The target is ribonuclease Z from Vulcanisaeta.

Target sequence: MLIRITFLGTGAGMPGKDRYLPAILVEDGLRKILLDAGEGVQYRLFEIGVSPLKITHIFITHLHGDHVFGLPGLLATMAMLGRKEDLVISGPSGIVNFVKSSMEIVGDPPFHVRIYEIEPSIGIKDVINEENFSLQCTLAKHTVPDCAYSLNWRTYVGRFNPERAKELGVPITLWKRLHMGETVVLNDGRVIKPEDVVEIRSSGLVKVVYTGDTAPADSVVEISRGAQVLIHDSTFSMIEDGNLIWNQGHSRSVDAARVAKEAGVERLVLTHISNRYSDPELLAAEASEVFPNVIAARDLMSLMITS

Starting binder sequence: SEVEREINGAKDPVRQAILILDHIYRTLGIDPKDVKQVTQPGGDPSKPRIFLLQLRDGRKIRARLHPNIRVELLSE

Structure prediction before any mutation:
Amino acid sequence: MLIRITFLGTGAGMPGKDRYLPAILVEDGLRKILLDAGEGVQYRLFEIGVSPLKITHIFITHLHGDHVFGLPGLLATMAMLGRKEDLVISGPSGIVNFVKSSMEIVGDPPFHVRIYEIEPSIGIKDVINEENFSLQCTLAKHTVPDCAYSLNWRTYVGRFNPERAKELGVPITLWKRLHMGETVVLNDGRVIKPEDVVEIRSSGLVKVVYTGDTAPADSVVEISRGAQVLIHDSTFSMIEDGNLIWNQGHSRSVDAARVAKEAGVERLVLTHISNRYSDPELLAAEASEVFPNVIAARDLMSLMITS
Amino acid sequence: SEVEREINGAKDPVRQAILILDHIYRTLGIDPKDVKQVTQPGGDPSKPRIFLLQLRDGRKIRARLHPNIRVELLSE
Repeated sequence: MLIRITFLGTGAGMPGKDRYLPAILVEDGLRKILLDAGEGVQYRLFEIGVSPLKITHIFITHLHGDHVFGLPGLLATMAMLGRKEDLVISGPSGIVNFVKSSMEIVGDPPFHVRIYEIEPSIGIKDVINEENFSLQCTLAKHTVPDCAYSLNWRTYVGRFNPERAKELGVPITLWKRLHMGETVVLNDGRVIKPEDVVEIRSSGLVKVVYTGDTAPADSVVEISRGAQVLIHDSTFSMIEDGNLIWNQGHSRSVDAARVAKEAGVERLVLTHISNRYSDPELLAAEASEVFPNVIAARDLMSLMITS
Repeated sequence: SEVEREINGAKDPVRQAILILDHIYRTLGIDPKDVKQVTQPGGDPSKPRIFLLQLRDGRKIRARLHPNIRVELLSE
């Protein structure tokens, strides 16, 4: 299984020349998941060759403008393009009203929106459970309710059963795709899943955590434990006064690194970077003194996780 | 080439990424099992792009992918 994470916007507060407002695209071959929807997000999607119609899920961390003001335009584009497929949205209290208000401006769109409205709290809550994918959240430490999200995938390793594939009438040309974990649709419209023809021998977990905006918080450490990738607020440099930054509900580069170290994550990605920093490598260098496996996100950068 | 046509013909971005990574690994003689993570910078695919491969043994390999899919090893 391959998971691709593309940073559409890595900035903070207001747009800059080189950094759009927060938006991250996560792709697993079945789903295209948008994490936050900062202004201009749909232009970034077009830029990387992803149609807005292909977005399956949108997870909003909190209701600050820099994380949501791209959502109404994106919904309008989906309606204008004739979207028929359901859209899943998750977000904190107020997300239902925000989406409804946006949809009133759009008119009567031809697709359903399923909304999971969350009151985040200390402790890990289950929000969505789908085939091989789940979404969990906890309360981040911000000035308004902020959902720190854990995206979890279960991977399968198994032996292909050719006798079973023959019984189901699966053409041989599709066998390798099923063995590699791809769901296929037959000419008669039947959907054949890998588990229909692959004997499951083991499974792995891939975990990606996106904090939204947060001061360093024990709840974020807990939800991040053992993550392959932690994407953490790093609005400011270590030279800033920690207490001032934390009271604003944000983190410095070294604060994000301390969370990553305590959670035992494999990789830290710094995002939500203030426009005052022309070179985000400053923040990565600072963080690397505490947690070496760190990168600073740049717009249109992508990560690929293989399992 | 056949590989180039396969890569350019892929409509699914995740599938295209798999094909590109397989090409890079094959060209550089890297076993996919040894690769922990891959970082790809954003940018215009009509220009050369630098891939950063982080191996499980701690090595970091930098490779440039050219628009004609030629792979150039930059550092180990």

All structures and binding changes here are computed rather than measured, and reflect how a structure prediction model rates each variant's interface.

## Candidate 1: Val38Ser and Gly42Arg

Val38, in the binder's first strand, pairs backbone to backbone with target Met304, and Gly42, in the following loop, does the same with target Leu300. With Val38Ser and Gly42Arg, the candidate ranks lower than the starting design, which remains the parent. The model cannot place this variant reliably. Serine may support the strand less well, or arginine may crowd the loop, but the two effects cannot be separated.

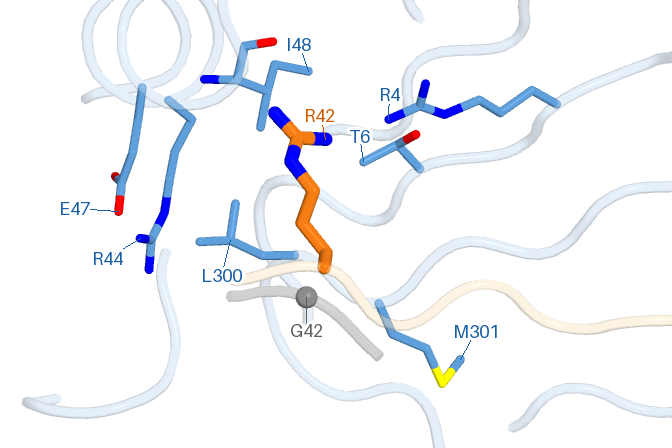
Gly42Arg is overlaid on the parent's pose, with the old residue in gray, the new one in orange and target residues, including Glu47, Leu300 and Met301, in blue. Only one of the repeated predictions is pictured each time, with dashes for its possible hydrogen bonds; the text follows the consensus of the predictions, so the two can differ.

## Candidate 2: Asp12Lys

Asp12Lys reverses the charge of a binder loop residue that grazes target Lys32. The candidate scores below the parent and is set aside. No dependable bound arrangement emerges, though repulsion between the two lysines is a plausible cause.

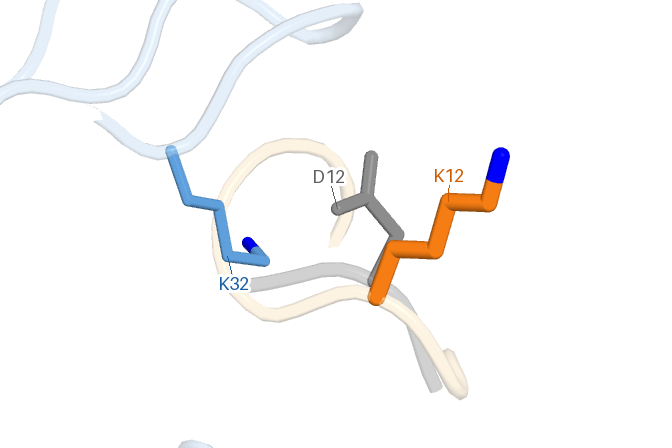
Asp12Lys is overlaid on the parent's pose beside target Lys32.

## Candidate 3: Gln37Phe

Gln37Phe replaces a first-strand glutamine that hydrogen bonds to target Arg267 and rests against it. The calculation strongly favors this candidate, and it becomes the parent.

The ring lies among target Gln228, Val229, Glu266, Arg267, Leu303 and Ile305, and binder Lys36 gains backbone pairing with target Thr306. Burying this partly hydrophobic patch probably outweighs the lost hydrogen bonds, which include one from binder Gln54 to target Asn293.

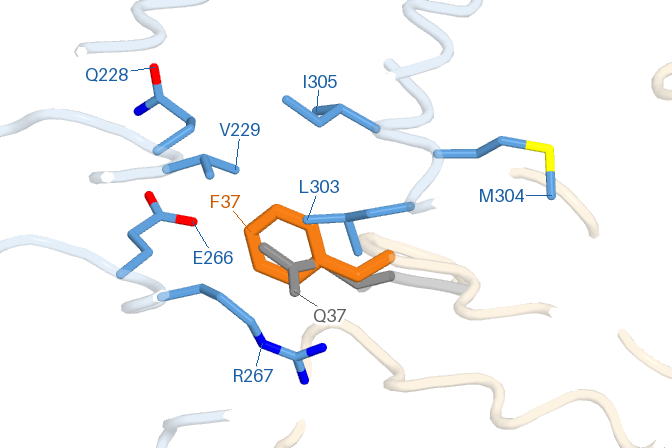
Gln37Phe is shown among target Gln228, Val229, Glu266, Arg267, Leu303 and Ile305.

## Candidate 4: Val14Tyr

In the binder's second helix, Val14Tyr enlarges a side chain that leans on target Glu27. The result is expected to be a much stronger binder than the parent, and the mutation is carried forward.

Tyrosine spreads across target Leu2, Arg4, Glu27, Asp28 and Gly29 and hydrogen bonds to the backbones of Leu2 and Asp28. Next door, binder Pro13 now meets target Gly49. The ring seems to cover a surface that valine is too short to span.

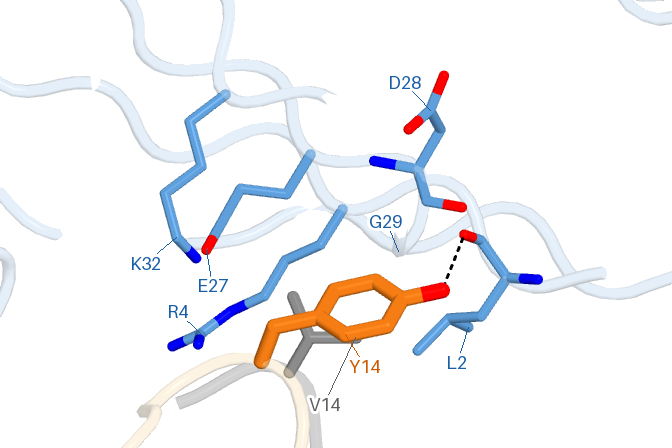
Val14Tyr is shown with target Leu2, Arg4, Glu27, Asp28, Gly29 and Lys32.

## Candidate 5: Pro41Tyr and Gly43His

Pro41 ends the binder's first strand in faint contact with target Leu300 and Met301, while the loop residue Gly43 has no lasting partner. Together, Pro41Tyr and Gly43His score above the parent, and both are kept.

Tyr41 settles against target Met301. His43 hydrogen bonds to target Glu47 and touches Leu300, and binder Thr39 picks up a hydrogen bond to target Arg267. The pair probably helps by extending the interface, although this candidate cannot divide the credit.

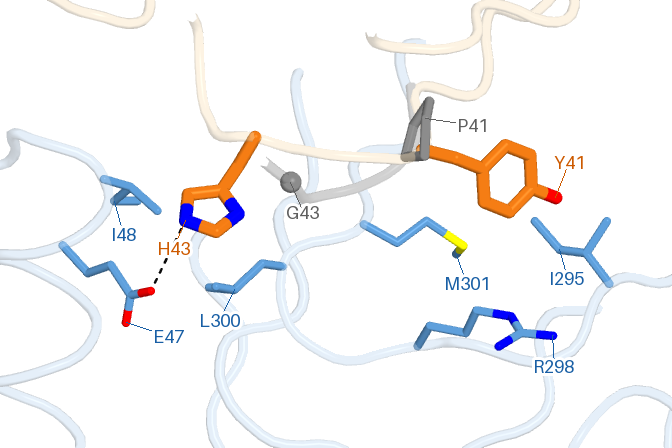
Pro41Tyr and Gly43His are shown near target Glu47, Ile48, Leu300 and Met301.

## Candidate 6: Asp12Trp and Gln40Gly

In the parent, binder Asp12 now forms a salt bridge with target Lys32, close to the like-charged Glu27, and binder Gln40 pairs with the backbone of target Ser302. Combining Asp12Trp with Gln40Gly is inferior by the score, so neither is retained.

Tryptophan contacts target Lys54 instead, while glycine preserves the backbone bond. The cost could come from the missing salt bridge, from a more flexible strand, or from both.

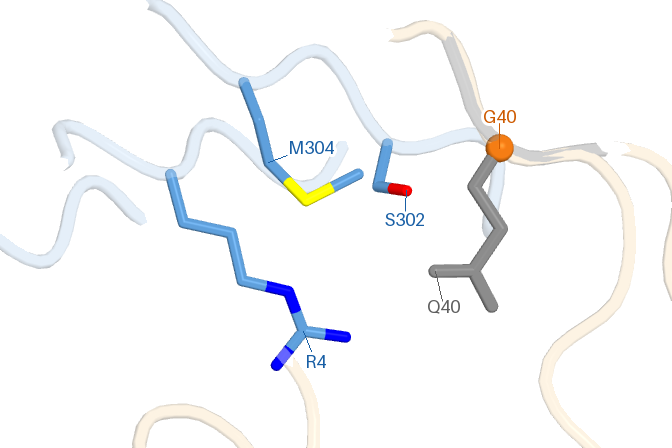
Gln40Gly is shown with target Arg4, Ser302 and Met304.

## Candidate 7: Lys11Thr and Tyr41Glu

Lys11Thr alters a binder loop residue that only brushes target Gly49, and Tyr41Glu removes the ring lying on target Met301. The candidate ranks about level with the parent, which stays.

Thr11 remains marginal, Glu41 makes only glancing contact with target Arg298 and Met301, and binder Thr39 loses its bond to target Arg267. The tyrosine appears dispensable, which hints that His43 matters more in candidate 5.

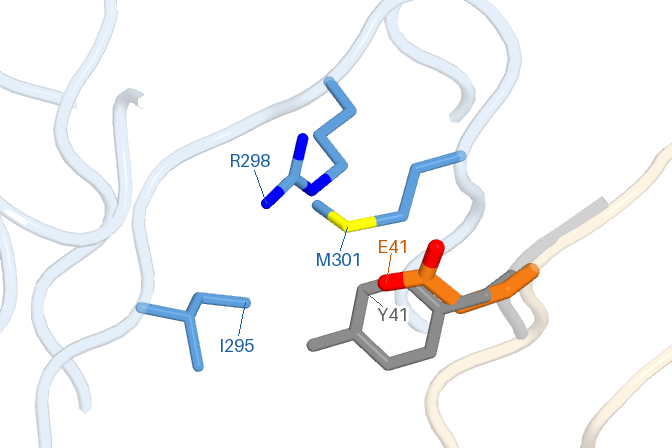
Tyr41Glu is shown near target Ile295, Arg298 and Met301.

## Candidate 8: Thr39Phe

Thr39Phe puts a ring in the binder's first strand, where threonine hydrogen bonds to target Arg267 and touches Met301. The score is essentially unchanged, and the mutation is not adopted.

Phenylalanine lies against target Arg267, Ile295 and Leu303, while binder Phe37 loses contact with target Val229. The added nonpolar contact may simply offset what is given up.

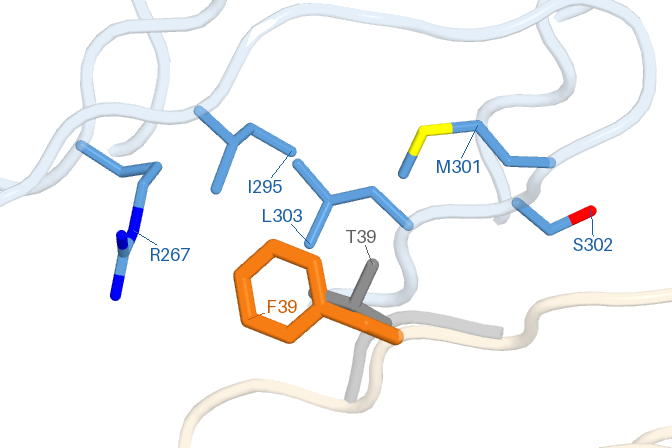
Thr39Phe is shown with target Arg267, Ile295, Met301, Ser302 and Leu303.

## Candidate 9: Arg56His

Arg56His shortens a binder loop residue that hydrogen bonds to the backbone of target Thr306. The calculation has no clear preference, so the parent stands. Histidine finds no regular partner, and the bond from binder Thr39 to target Arg267 also disappears. Both bonds seem to contribute little, perhaps because water can satisfy the same groups.

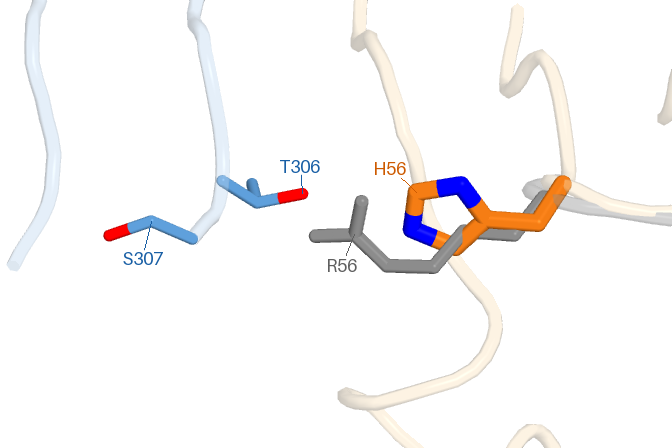
Arg56His is shown beside target Thr306 and Ser307.

## Candidate 10: Tyr41Leu and Gln54Thr

Binder Tyr41 rests on target Met301, and Gln54, in the binder's second strand, hydrogen bonds to target Arg267. With Tyr41Leu and Gln54Thr, the candidate scores on a par with the parent and does not replace it.

Each new side chain keeps its predecessor's interaction, which likely explains the tie. Target Arg267 loses its bond to binder Thr39 and has the positive charge of binder Lys60 nearby, with no evident net penalty.

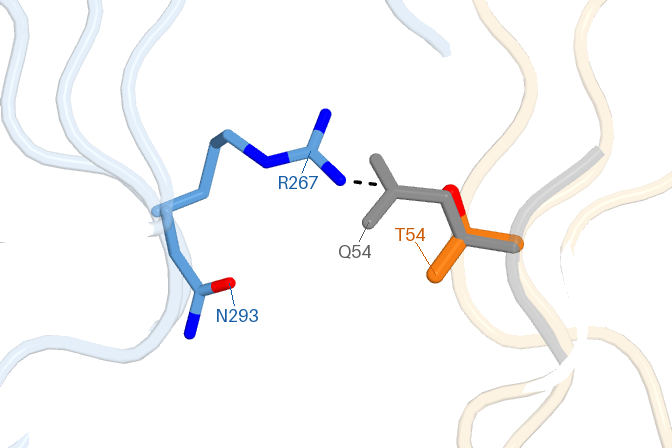
Gln54Thr is shown with target Arg267 and Asn293.

## Candidate 11: Lys11Tyr

Lys11Tyr places an aromatic residue at the binder loop position that skims target Gly49. Predicted binding is much the same, and lysine stays. The tyrosine makes no persistent contact, suggesting that a ring offers little without a surface to lie on.

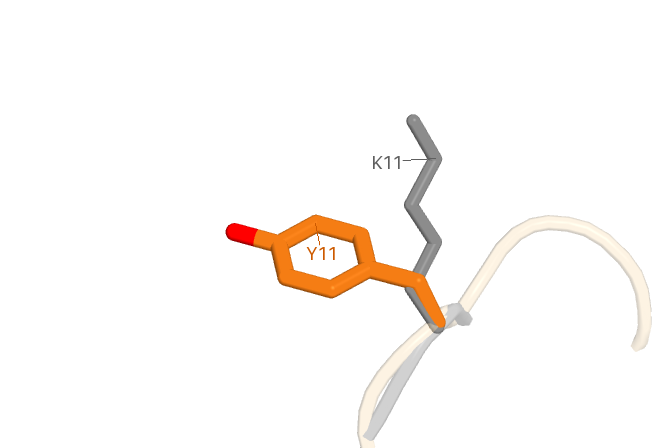
Lys11Tyr is shown with no target residue close enough to draw.

## Candidate 12: Tyr14Ile

Tyr14Ile removes the binder ring that covers target Leu2, Arg4 and Glu27 through Gly29 and bonds to the Leu2 backbone. This candidate is expected to be a weaker binder, so the parent keeps tyrosine.

Isoleucine still reaches target Leu2, Glu27 and Gly29, but gives up Arg4, Asp28 and the hydrogen bond. Binder Pro13 also parts from target Gly49 and Val50. New contacts from binder Ile18 and His43 apparently cannot make up for the reduced coverage.

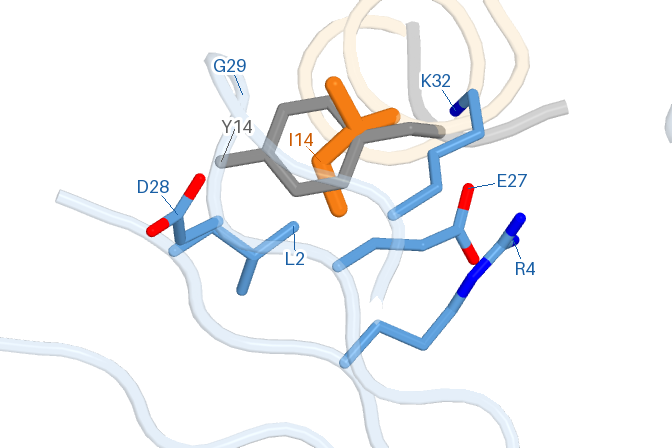
Tyr14Ile is shown with target Leu2, Arg4, Glu27, Asp28, Gly29 and Lys32.

## Candidate 13: Lys33Ala and His66Tyr

Lys33Ala, in a binder loop, and His66Tyr, in its third strand, change residues that do not consistently meet the target. The candidate ranks alongside the parent, and neither mutation is kept. The replacements are equally uninvolved in the interface, which probably accounts for the result.

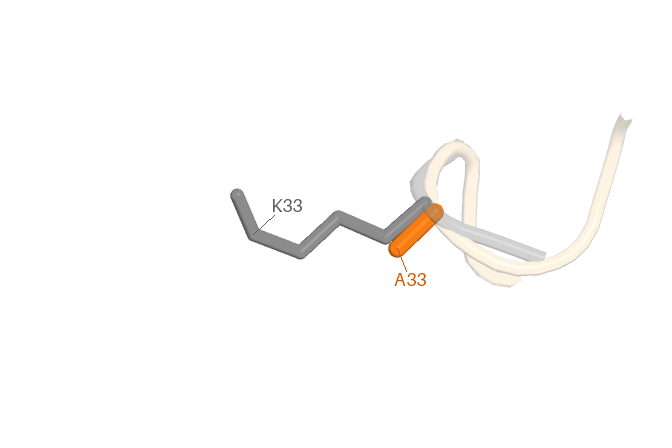
Lys33Ala is shown with no target residue within drawing range.

## Candidate 14: Asp22Phe

Asp22Phe exchanges an acid for a hydrophobic ring at a second-helix position with no stable target partner. The score hardly moves, and the parent is retained. Although binder Ile18 gains contact with target Leu2, the phenylalanine itself stays unengaged and presumably buries little of the target.

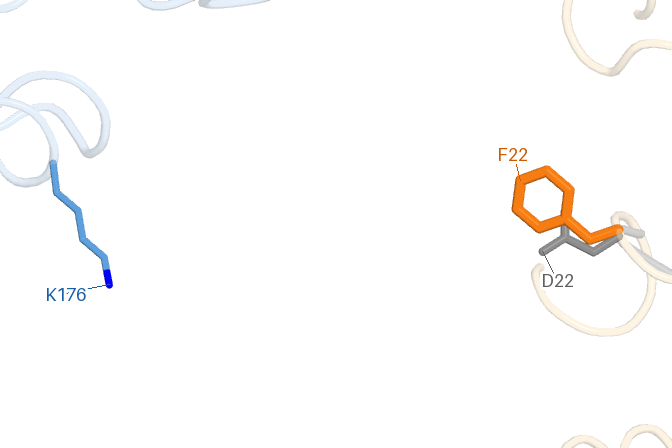
Asp22Phe is shown with target Lys176.

## Candidate 15: Tyr14Ile and Tyr41Phe

Tyr14Ile again replaces the binder ring spanning the target patch around Arg4 and Asp28, while Tyr41Phe removes the hydroxyl from the ring on target Met301. The calculation disfavors the pair, and it is dropped.

Phe41 keeps the Met301 contact, whereas Ile14 shows the same reduced reach as before. The salt bridge from binder Asp12 to target Lys32 is also lost. Since Tyr14Ile ranks lower on its own, it is the likelier cause.

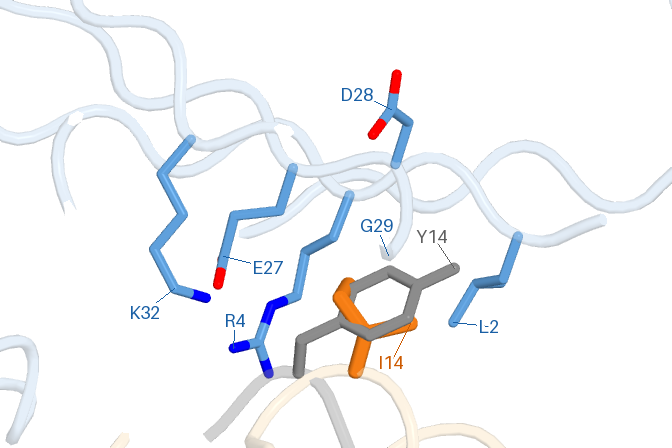
Tyr14Ile is shown facing target Leu2, Arg4, Glu27, Asp28, Gly29 and Lys32.

## Candidate 16: Tyr14Phe and Val38Ile

Tyr14Phe removes the binder hydroxyl that bonds to the backbone of target Leu2. Val38Ile enlarges the strand residue that pairs with and rests against target Met304. The candidate is comparable to the parent by the score and is not taken forward.

Phe14 covers the same target residues as tyrosine without the hydrogen bond, and Ile38 keeps both interactions with Met304, though binder Phe37 slips off target Val229. Unless the two mutations offset each other, the ring at position 14 matters more than its hydroxyl.

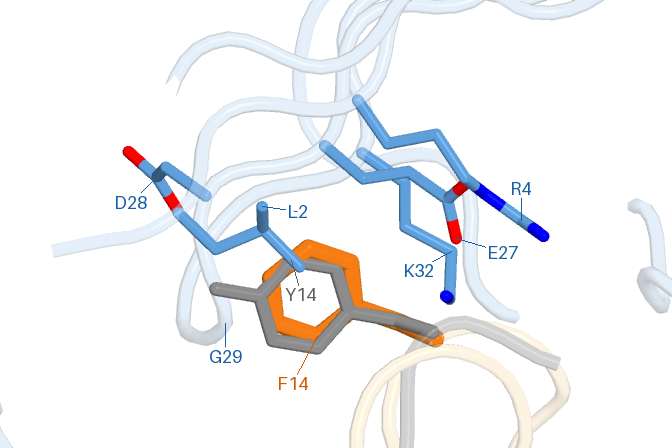
Tyr14Phe is shown with target Leu2, Arg4, Glu27, Asp28, Gly29 and Lys32.

## What the predictions favor

The best design overall is candidate 5, which carries Val14Tyr, Gln37Phe, Pro41Tyr and Gly43His and ranks far higher than the starting design.

Final binder sequence: SEVEREINGAKDPYRQAILILDHIYRTLGIDPKDVKFVTQYGHDPSKPRIFLLQLRDGRKIRARLHPNIRVELLSE

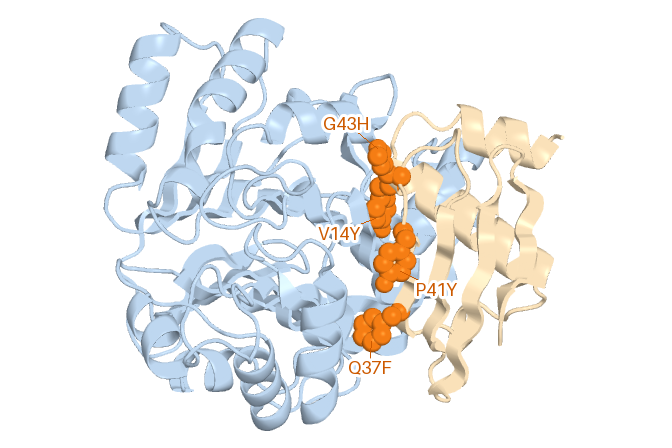
The final complex is shown with the target in pale blue, the binder in pale orange and the side chains from Val14Tyr, Gln37Phe, Pro41Tyr and Gly43His as orange spheres.

The predictions favor a binder whose first strand pairs with the target's C-terminal strand, joining the backbones of binder Lys36, Val38 and Gln40 to target Thr306, Met304 and Ser302. Two aromatic side chains bring the largest computed gains. Phenylalanine at binder position 37 suits the patch formed by target Val229, Leu303 and Ile305, and tyrosine or phenylalanine at position 14 covers target Leu2, Arg4 and Glu27 through Gly29.

With less certainty, the calculation favors histidine at binder position 43, beside target Glu47, and aspartate at position 12, facing target Lys32. Binder position 41 appears to accept aromatic, aliphatic or acidic side chains, and the mutations tried at 11, 22, 33, 39, 54, 56 and 66 make little difference.

The predictions argue against isoleucine at binder position 14 and lysine at 12. They also suggest caution with serine at 38, glycine at 40, arginine at 42 and tryptophan at 12, although each of these is tested only as part of a pair. Added bulk is favored chiefly where it covers more target surface while preserving the strand pairing.